Side-chain swaps in a minibinder against a DUF3990 domain-containing protein

The target is a DUF3990 domain-containing protein from Eubacteriales.

Target sequence: METVIYYGGYKIVKHPNIIVGKNIKDFGYGFYCTRIKEQAEKLVNKYKTPVINSYALTDISDLNVKVFEKYDKEWLDFVVHCRSGGEHDYDIVEGFMCDDTILDNLEDYINGHIDKTRFLEMMKLKWSNKQISFHTVKALKRLKFIECEKIKK

Starting binder sequence: QVFEEIEVSPSAREKLLKLGQEDLEEEEDEDEEVVGVKVYKGKDGYQAVFYYRDKNGNLKKIYMLFPYEEILQ

This is the structural model for those sequences.
């Protein structure tokens, strides 16, 4: 049984790649995907040419994979580290994404307006979709292009 | 480890410049223009270094990491 991974963007991406140097994200520079097609569909509404790319995810058992199951201290410390330009050695990271509301709370935490405990309590009432990000060329090789779907608006 | 600069065909260079420009436009910074690209080969894949000018005229760079030689053909 093959796992399907989705990338929502503005063009067909037959060959996944990692852009470094601009627009660092929650888990650092990487190729950011989702396991949930509907999430990709929501994300592409902002584009003039919305495209959903689908890939088969091959075996990753030999890769260095980190999965965050919760909004917890470990997740928070990691996101702050990565968004500050910190590096890590994971090939693949999976965990909750920061939406606009979560980013506002994160800013308050970073600026000292709330502490870590307060931030984490606020997150108990929040939900966001998980994302799965690919951070190395080795990890990118595990995505095999299946198809793309151009979304008409 | 060590990346070694490689030469790519004019066709591959044109494709790469277009890709780099598209990435700048997706970020909604239409005043920035890609002015060059250099390609390097490493142990596990390739690195394209795109040079662009920001809105102030300063030369900046971004990197693309990818495993597939097909992008270069």
């Amino acid at each position: 049984m093959e796992t399907v991974i989705y990338y929502g963007g503005y063009k067909i991406v037959k060959h996944p790649n990692i852009i470094v140097g601009k627009n660092i994200k929650d888990f650092g520079y990487g190729f950011y995907c989702t396991r949930i097609k509907e999430q990709a569909e929501k994300l592409v509404n902002k584009y003039k040419t919305p495209v959903i790319n689908s890939y088969a995810l091959t075996d990753i058992s030999d890769l260095n994979v980190k999965v965050f199951e919760k909004y917890d201290k470990e997740w928070l410390d990691f996101v702050v580290h990565c968004r500050s330009g910190g590096e890590h050695d994971y090939d693949i990271v999976e965990g909750f994404m920061c939406d606009d509301t979560i980013l506002d709370n994160l800013e308050d935490y970073i600026n000292g307006h709330i502490d870590k405990t307060r931030f984490l309590e606020m997150m108990k009432l929040k939900w966001s979709n998980k994302q799965i990000s690919f951070h190395t060329v080795k990890a990118l090789k595990r995505l095999k292009f299946i198809e793309c779907e151009k979304i008409k608006k | 480890q060590v990346f070694e600069e490689i030469e790519v065909s004019p066709s591959a260079r044109e494709k790469l410049l277009k890709l780099g420009q598209e990435d700048l436009e997706e970020e909604e910074d239409e005043d920035e223009e890609v002015v060059g690209v250099k390609v390097y080969k490493g142990k596990d894949g390739y690195q394209a270094v795109f040079y662009y000018r920001d809105k102030n005229g300063n030369l900046k760079k971004i990197y693309m990491l990818f495993p597939y030689e097909e992008i270069l053909q």

All structures and effects on binding described here are computed, so they are presumably reasonable estimates but not measurements.

The first variant carries Asp44Tyr in the binder, and its predicted binding deteriorates relative to the starting design. This loop position only grazes target Val137 and Lys141, with either side chain. The ring gains no firm contact, and losing a negative charge near the lysine may be a cost.

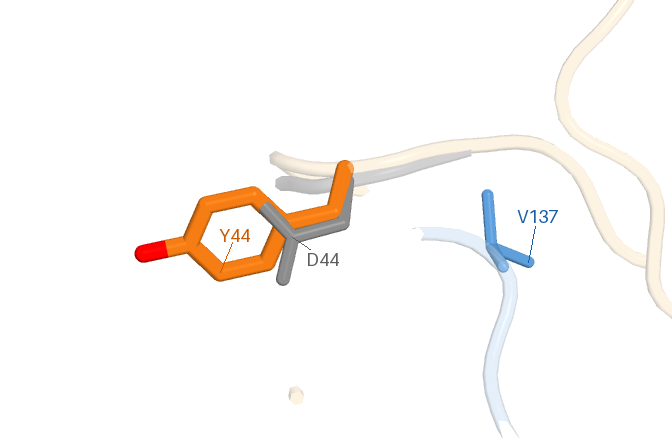
Asp44Tyr beside target Val137, with the old side chain in gray, the new one in orange and the target in blue. Each close-up shows one of several predicted models, with close polar atoms joined by dashes; a bond that most other predictions lack is treated as absent in the text.

The model indicates that Asp44His/Val49Ala/Ile62Phe strengthens the interface, and this variant becomes the running best. Binder His44 gains a backbone hydrogen bond to target Lys141. On the binder's third strand, Ile62 lay against target Gly21 and Lys22, whereas Phe62 covers Ile19 and Lys22, plausibly a good nonpolar bed for a ring. Binder position 49, on the second strand, has no steady target contact either way, and binder Tyr63 loses its packing on target Val20. No swap can be credited alone.

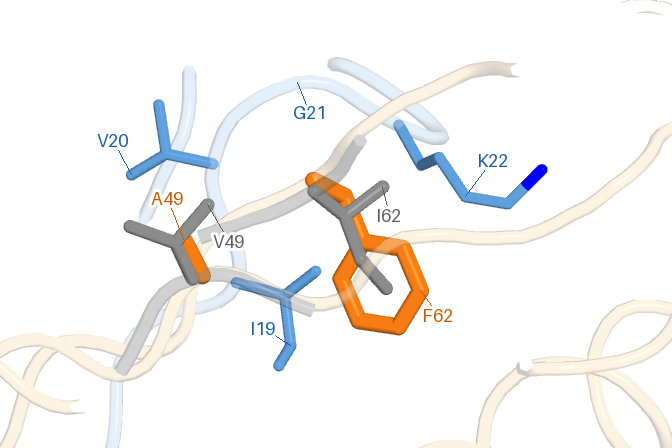
Ile62Phe and Val49Ala, with target Ile19, Val20, Gly21 and Lys22.

Asp29Glu/Leu65Phe/Tyr68Phe appears to leave predicted affinity lower than in the running best. In a binder loop, Asp29 formed a salt bridge with target Lys22 that the longer Glu29 does not keep. Binder Glu32 loses its bridge to the same lysine, although Asp23 gains one. The new phenylalanines retain the old contacts: binder position 65 with target Ile18 and Val20, and position 68 with target Lys141. The rearranged charges may contribute, but the swaps are not separated.

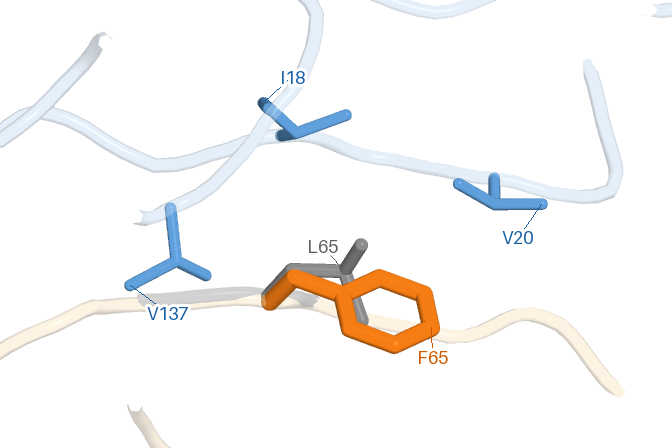
Leu65Phe, with target Ile18, Val20 and Val137.

For Lys61Asn, computed binding falls below that of the running best. On the binder's third strand, Lys61 had no steady target contact, and Asn61 merely brushes target Gly21. Binder Glu32 and Tyr52 both lose hold of target Lys22, which suggests an indirect effect.

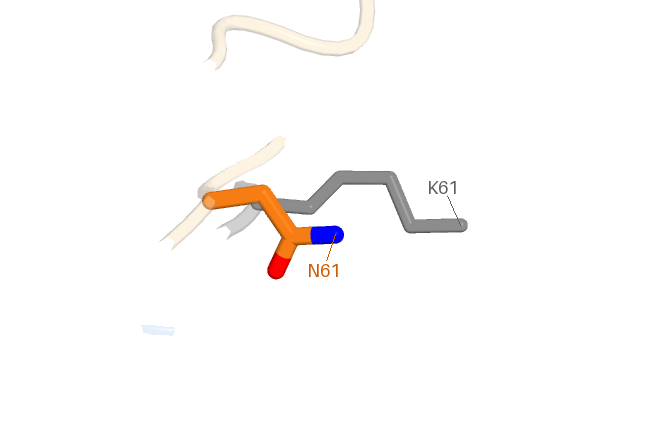
Lys61Asn, with no target residue near enough to be drawn.

According to the model, Glu27Asp/Tyr52Ala/Phe62Leu greatly weakens the interface. In the binder helix, Asp27 keeps the hydrogen bond to target Asn23 but loses the packing of the longer glutamate. Binder Ala52 cannot reach target Lys22 as the tyrosine did, and Leu62 only skims the target Ile19 and Lys22 side chains that the phenylalanine covered. Shrinking these side chains together probably leaves this patch poorly filled.

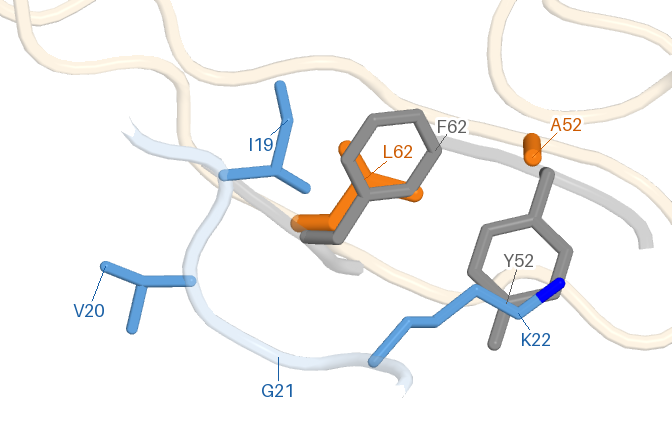
Phe62Leu and Tyr52Ala, with target Ile19, Val20, Gly21 and Lys22.

It would seem that Leu65Ser/Pro67Val/Ile71Ser leaves predicted affinity far lower. Binder Ser65 preserves the backbone hydrogen bond to target Ile18 but gives up the leucine's packing on target Val20. In the following binder loop, Val67 meets target Val137, Leu140 and Lys141 as the proline did, while Ser71 loses the isoleucine's faint contact with target His15 and Asn17. Lost nonpolar surface and a more flexible loop are both plausible causes.

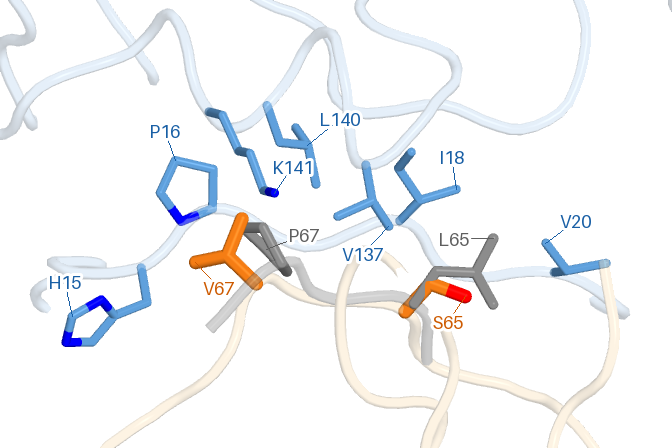
Pro67Val and Leu65Ser, with target residues including Ile18, Val20, Val137, Leu140 and Lys141.

With Leu19Phe/Phe66Trp, predicted binding improves, and both swaps pass into the running best. In the binder helix, Phe19 rests on target Lys11, which the leucine hardly reached. On the third strand, Trp66 settles against target Asn17, where the phenylalanine only grazed target Pro16, Asn17 and Val137. Binder Tyr68 also gains packing on target His15 and Pro16. Larger rings appear to close gaps, although their separate contributions are unknown.

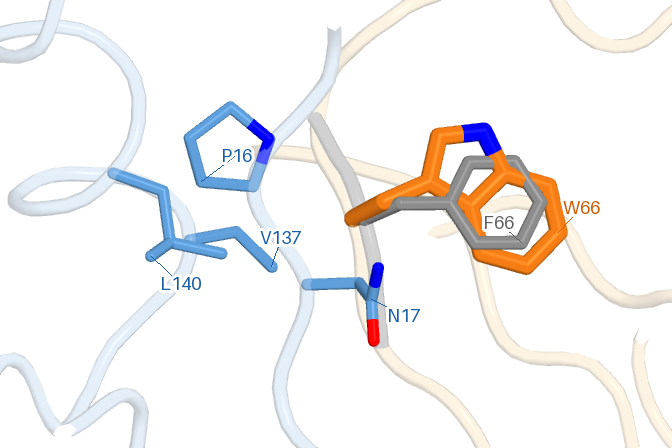
Phe66Trp, with target Pro16, Asn17, Val137 and Leu140.

The model finds that Asp23Val strengthens the interface, so this swap is also carried forward. In the binder helix, Asp23 lay against target Ile19 and formed a salt bridge with target Lys22. Valine keeps only the packing, and a nonpolar side chain is probably a better neighbor for isoleucine than a carboxylate is. Binder Asp29 and Glu32 now pair with the lysine, which may make up for the missing charge. The predicted gain comes despite some lost packing, including that of binder Phe19 on target Lys11.

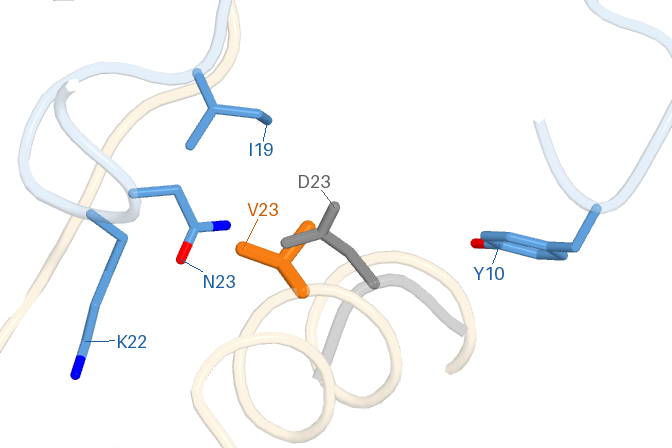
Asp23Val, with target Tyr10, Ile19, Lys22 and Asn23.

Tyr52Gln/Trp66Val is expected to leave affinity lower than in the running best. Binder Gln52 makes a hydrogen bond to target Lys22, which the tyrosine by now only brushes, and Val66 still meets target Asn17. Elsewhere, binder Phe62 comes off target Ile19, Glu27 loses its salt bridge to target Lys22, and Tyr68 loses its hydrogen bond to target Lys144. The aromatic side chains may help to position their neighbors, a role that one new hydrogen bond would not replace.

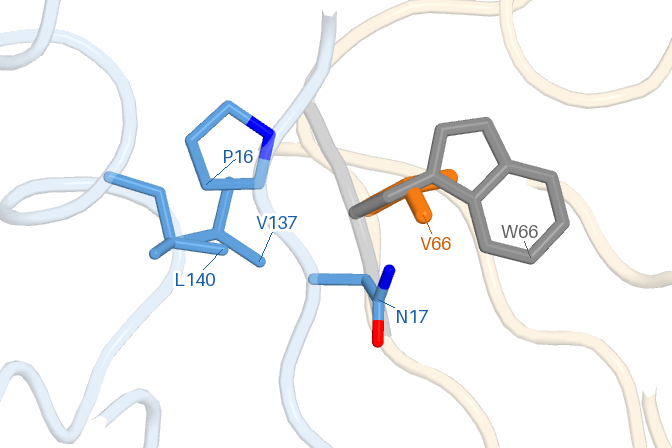
Trp66Val, with target Pro16, Asn17, Val137 and Leu140.

For Glu27Asn, predicted binding remains about level with the running best, and the swap is not kept. Binder Glu27 packed against target Lys22 and Asn23, with a salt bridge to the former and a hydrogen bond to the latter's backbone. Asn27 scarcely reaches either, while binder Tyr68 shifts from target Lys141 and Lys144 toward His15, Pro16 and Leu140. The glutamate's contacts seem dispensable here, perhaps because other acidic residues still serve target Lys22.

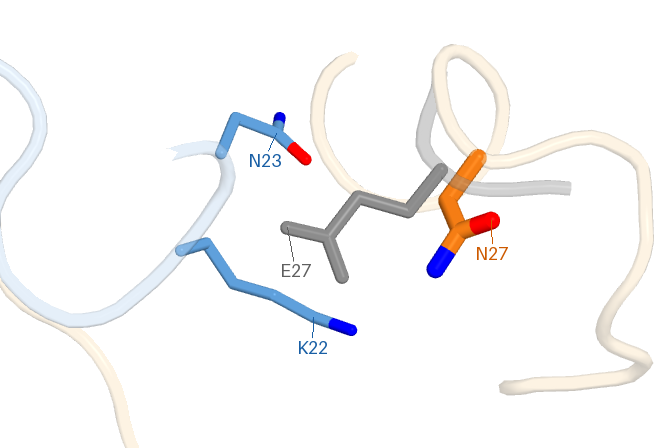
Glu27Asn, with target Lys22 and Asn23.

In the model, Lys15Arg/Met64Ile weakens the interface. Binder position 15, in the helix, makes no steady target contact with either side chain. On the third strand, Ile64 lies against target Asn17 and Ile19 just as the methionine did, but binder Phe19 moves from target Ile19 to Asn17, and Asp29 loses its bridge to target Lys22. A branched side chain may fit here less easily than flexible methionine, though the arginine could also contribute.

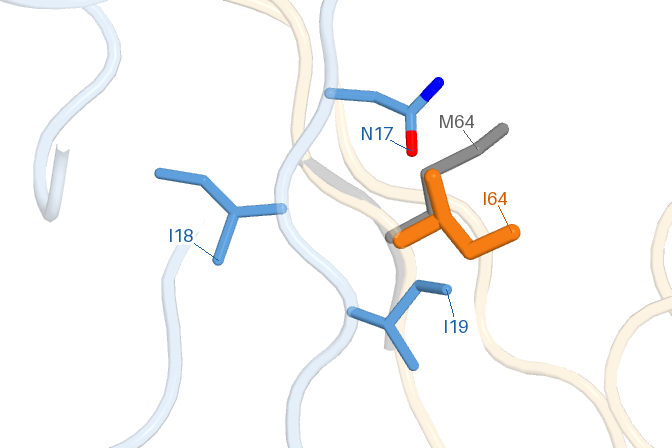
Met64Ile, with target Asn17, Ile18 and Ile19.

Met64Trp appears to leave computed affinity much lower. The tryptophan keeps the packing on target Asn17 and Ile19 and adds a hydrogen bond to the asparagine. However, binder Phe62 loses contact with target Ile19, and the salt bridges from binder Glu22 to target Lys11 and from binder Glu27 to target Lys22 disappear. This single swap suggests that the site accommodates a slender, flexible chain better than a bulky, rigid one.

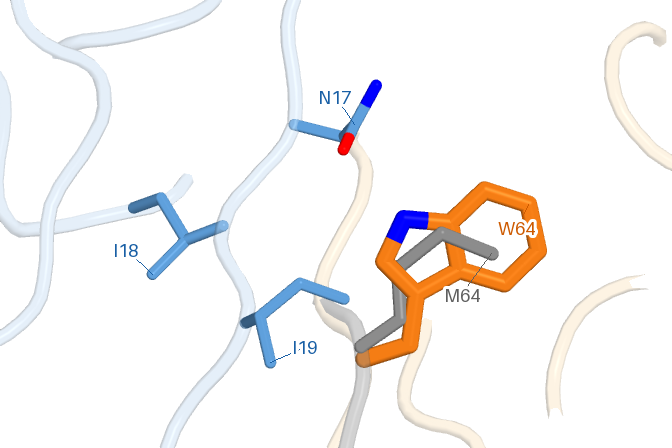
Met64Trp, with target Asn17, Ile18 and Ile19.

With Tyr68Pro, predicted binding deteriorates relative to the running best. From its binder loop, Tyr68 packed on target Lys141 and formed a hydrogen bond with target Lys144, whereas proline makes no steady contact. The loss probably reflects the missing ring and hydroxyl, and proline may also constrain the loop unfavorably.

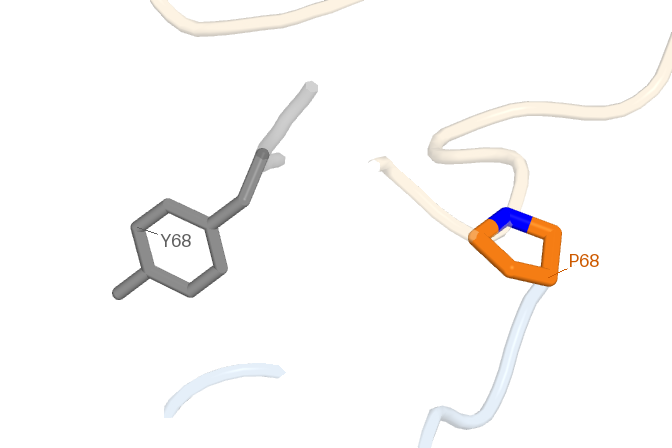
Tyr68Pro, with the old binder laid onto the new pose and no target residue near enough to be drawn.

The model indicates that Glu26Gln leaves the interface about as strong as before, and the running best stands. In the binder helix, Glu26 only grazed target Tyr10 and Asn23, while Gln26 packs on the tyrosine. Neighboring binder Glu27 loses its polar links to target Lys22 and Asn23. The changes may offset each other, and a charge at binder position 26 seems unnecessary.

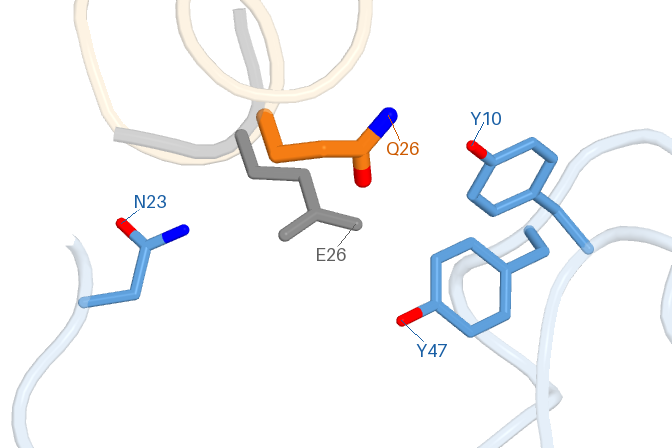
Glu26Gln, with target Tyr10, Asn23 and Tyr47.

It would seem that Met64Leu/Glu70Leu leaves predicted affinity far lower. Binder Leu64 still meets target Asn17 and Ile19, and Leu70, in a loop, rests on target His15 as the glutamate did. As with tryptophan at position 64, binder Phe62 comes off target Ile19 and Glu27 loses its bridge to target Lys22. This again points to the fit of methionine, but removing an acid beside the histidine may matter too.

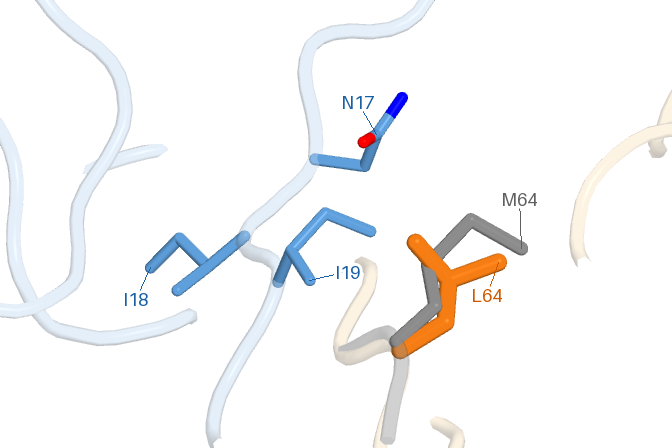
Met64Leu, with target Asn17, Ile18 and Ile19.

For Tyr63Ser/Leu65Thr/Glu70Asp, computed binding drops far below that of the running best. Binder Ser63 and Thr65 keep the backbone hydrogen bonds to target Val20 and Ile18, but Thr65 packs on target Val137 instead of Val20. Binder Asp70 adds a hydrogen bond to its packing on target His15, while Trp66 loses contact with target Asn17. Strand pairing alone appears insufficient when the side chains along it become small and polar.

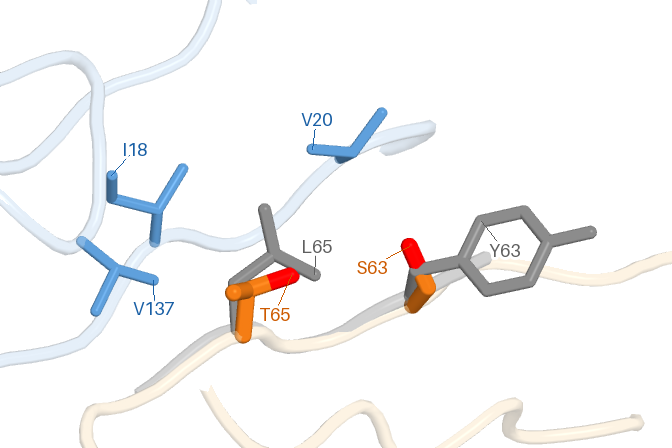
Leu65Thr and Tyr63Ser, with target Ile18, Val20 and Val137.

The best design overall is the variant that introduced Asp23Val, which carries Leu19Phe/Asp23Val/Asp44His/Val49Ala/Ile62Phe/Phe66Trp relative to the start. It is predicted to bind far better than the starting design, and its interface is modelled with confidence.

Final binder sequence: QVFEEIEVSPSAREKLLKFGQEVLEEEEDEDEEVVGVKVYKGKHGYQAAFYYRDKNGNLKKFYMLWPYEEILQ

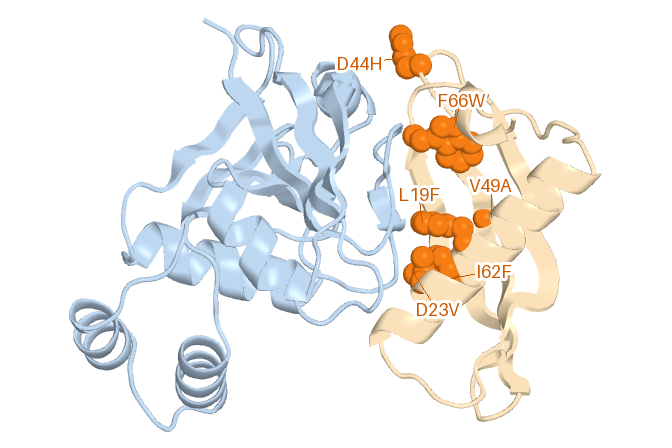
The whole final complex, with the target in pale blue, the binder in pale orange and the side chains that differ from the start as orange spheres.

The predictions favor a binder strand that pairs with the target's, through backbone hydrogen bonds from binder Tyr63 and Leu65 to target Val20 and Ile18. They favor nonpolar cover for target Ile19 from binder Phe19, Val23, Phe62 and Met64, with the clearest single-swap support for valine over aspartate at position 23 and methionine over tryptophan at 64. Binder Leu65 lies on target Val20, Trp66 on Asn17, and Pro67 on Val137, Leu140 and Lys141, though these positions were varied only alongside others. Binder Tyr68 is preferred to proline beside target Lys141 and Lys144, and His44 adds a backbone hydrogen bond to Lys141. Acidic binder residues surround this core, with Glu22 at target Lys11 and Glu27, Asp29 and Glu32 at target Lys22, although positions 26 and 27 each tolerate a neutral amide.

The predictions disfavor replacing binder Met64 with bulky or branched side chains, placing small polar residues at 63 or 65, and shrinking the aromatics at 52, 62 and 66, much of this being inferred from combined swaps. Tyrosine at binder position 44 and asparagine at 61 also fare worse. An added hydrogen bond is no assurance of better predicted binding when the surrounding packing is lost.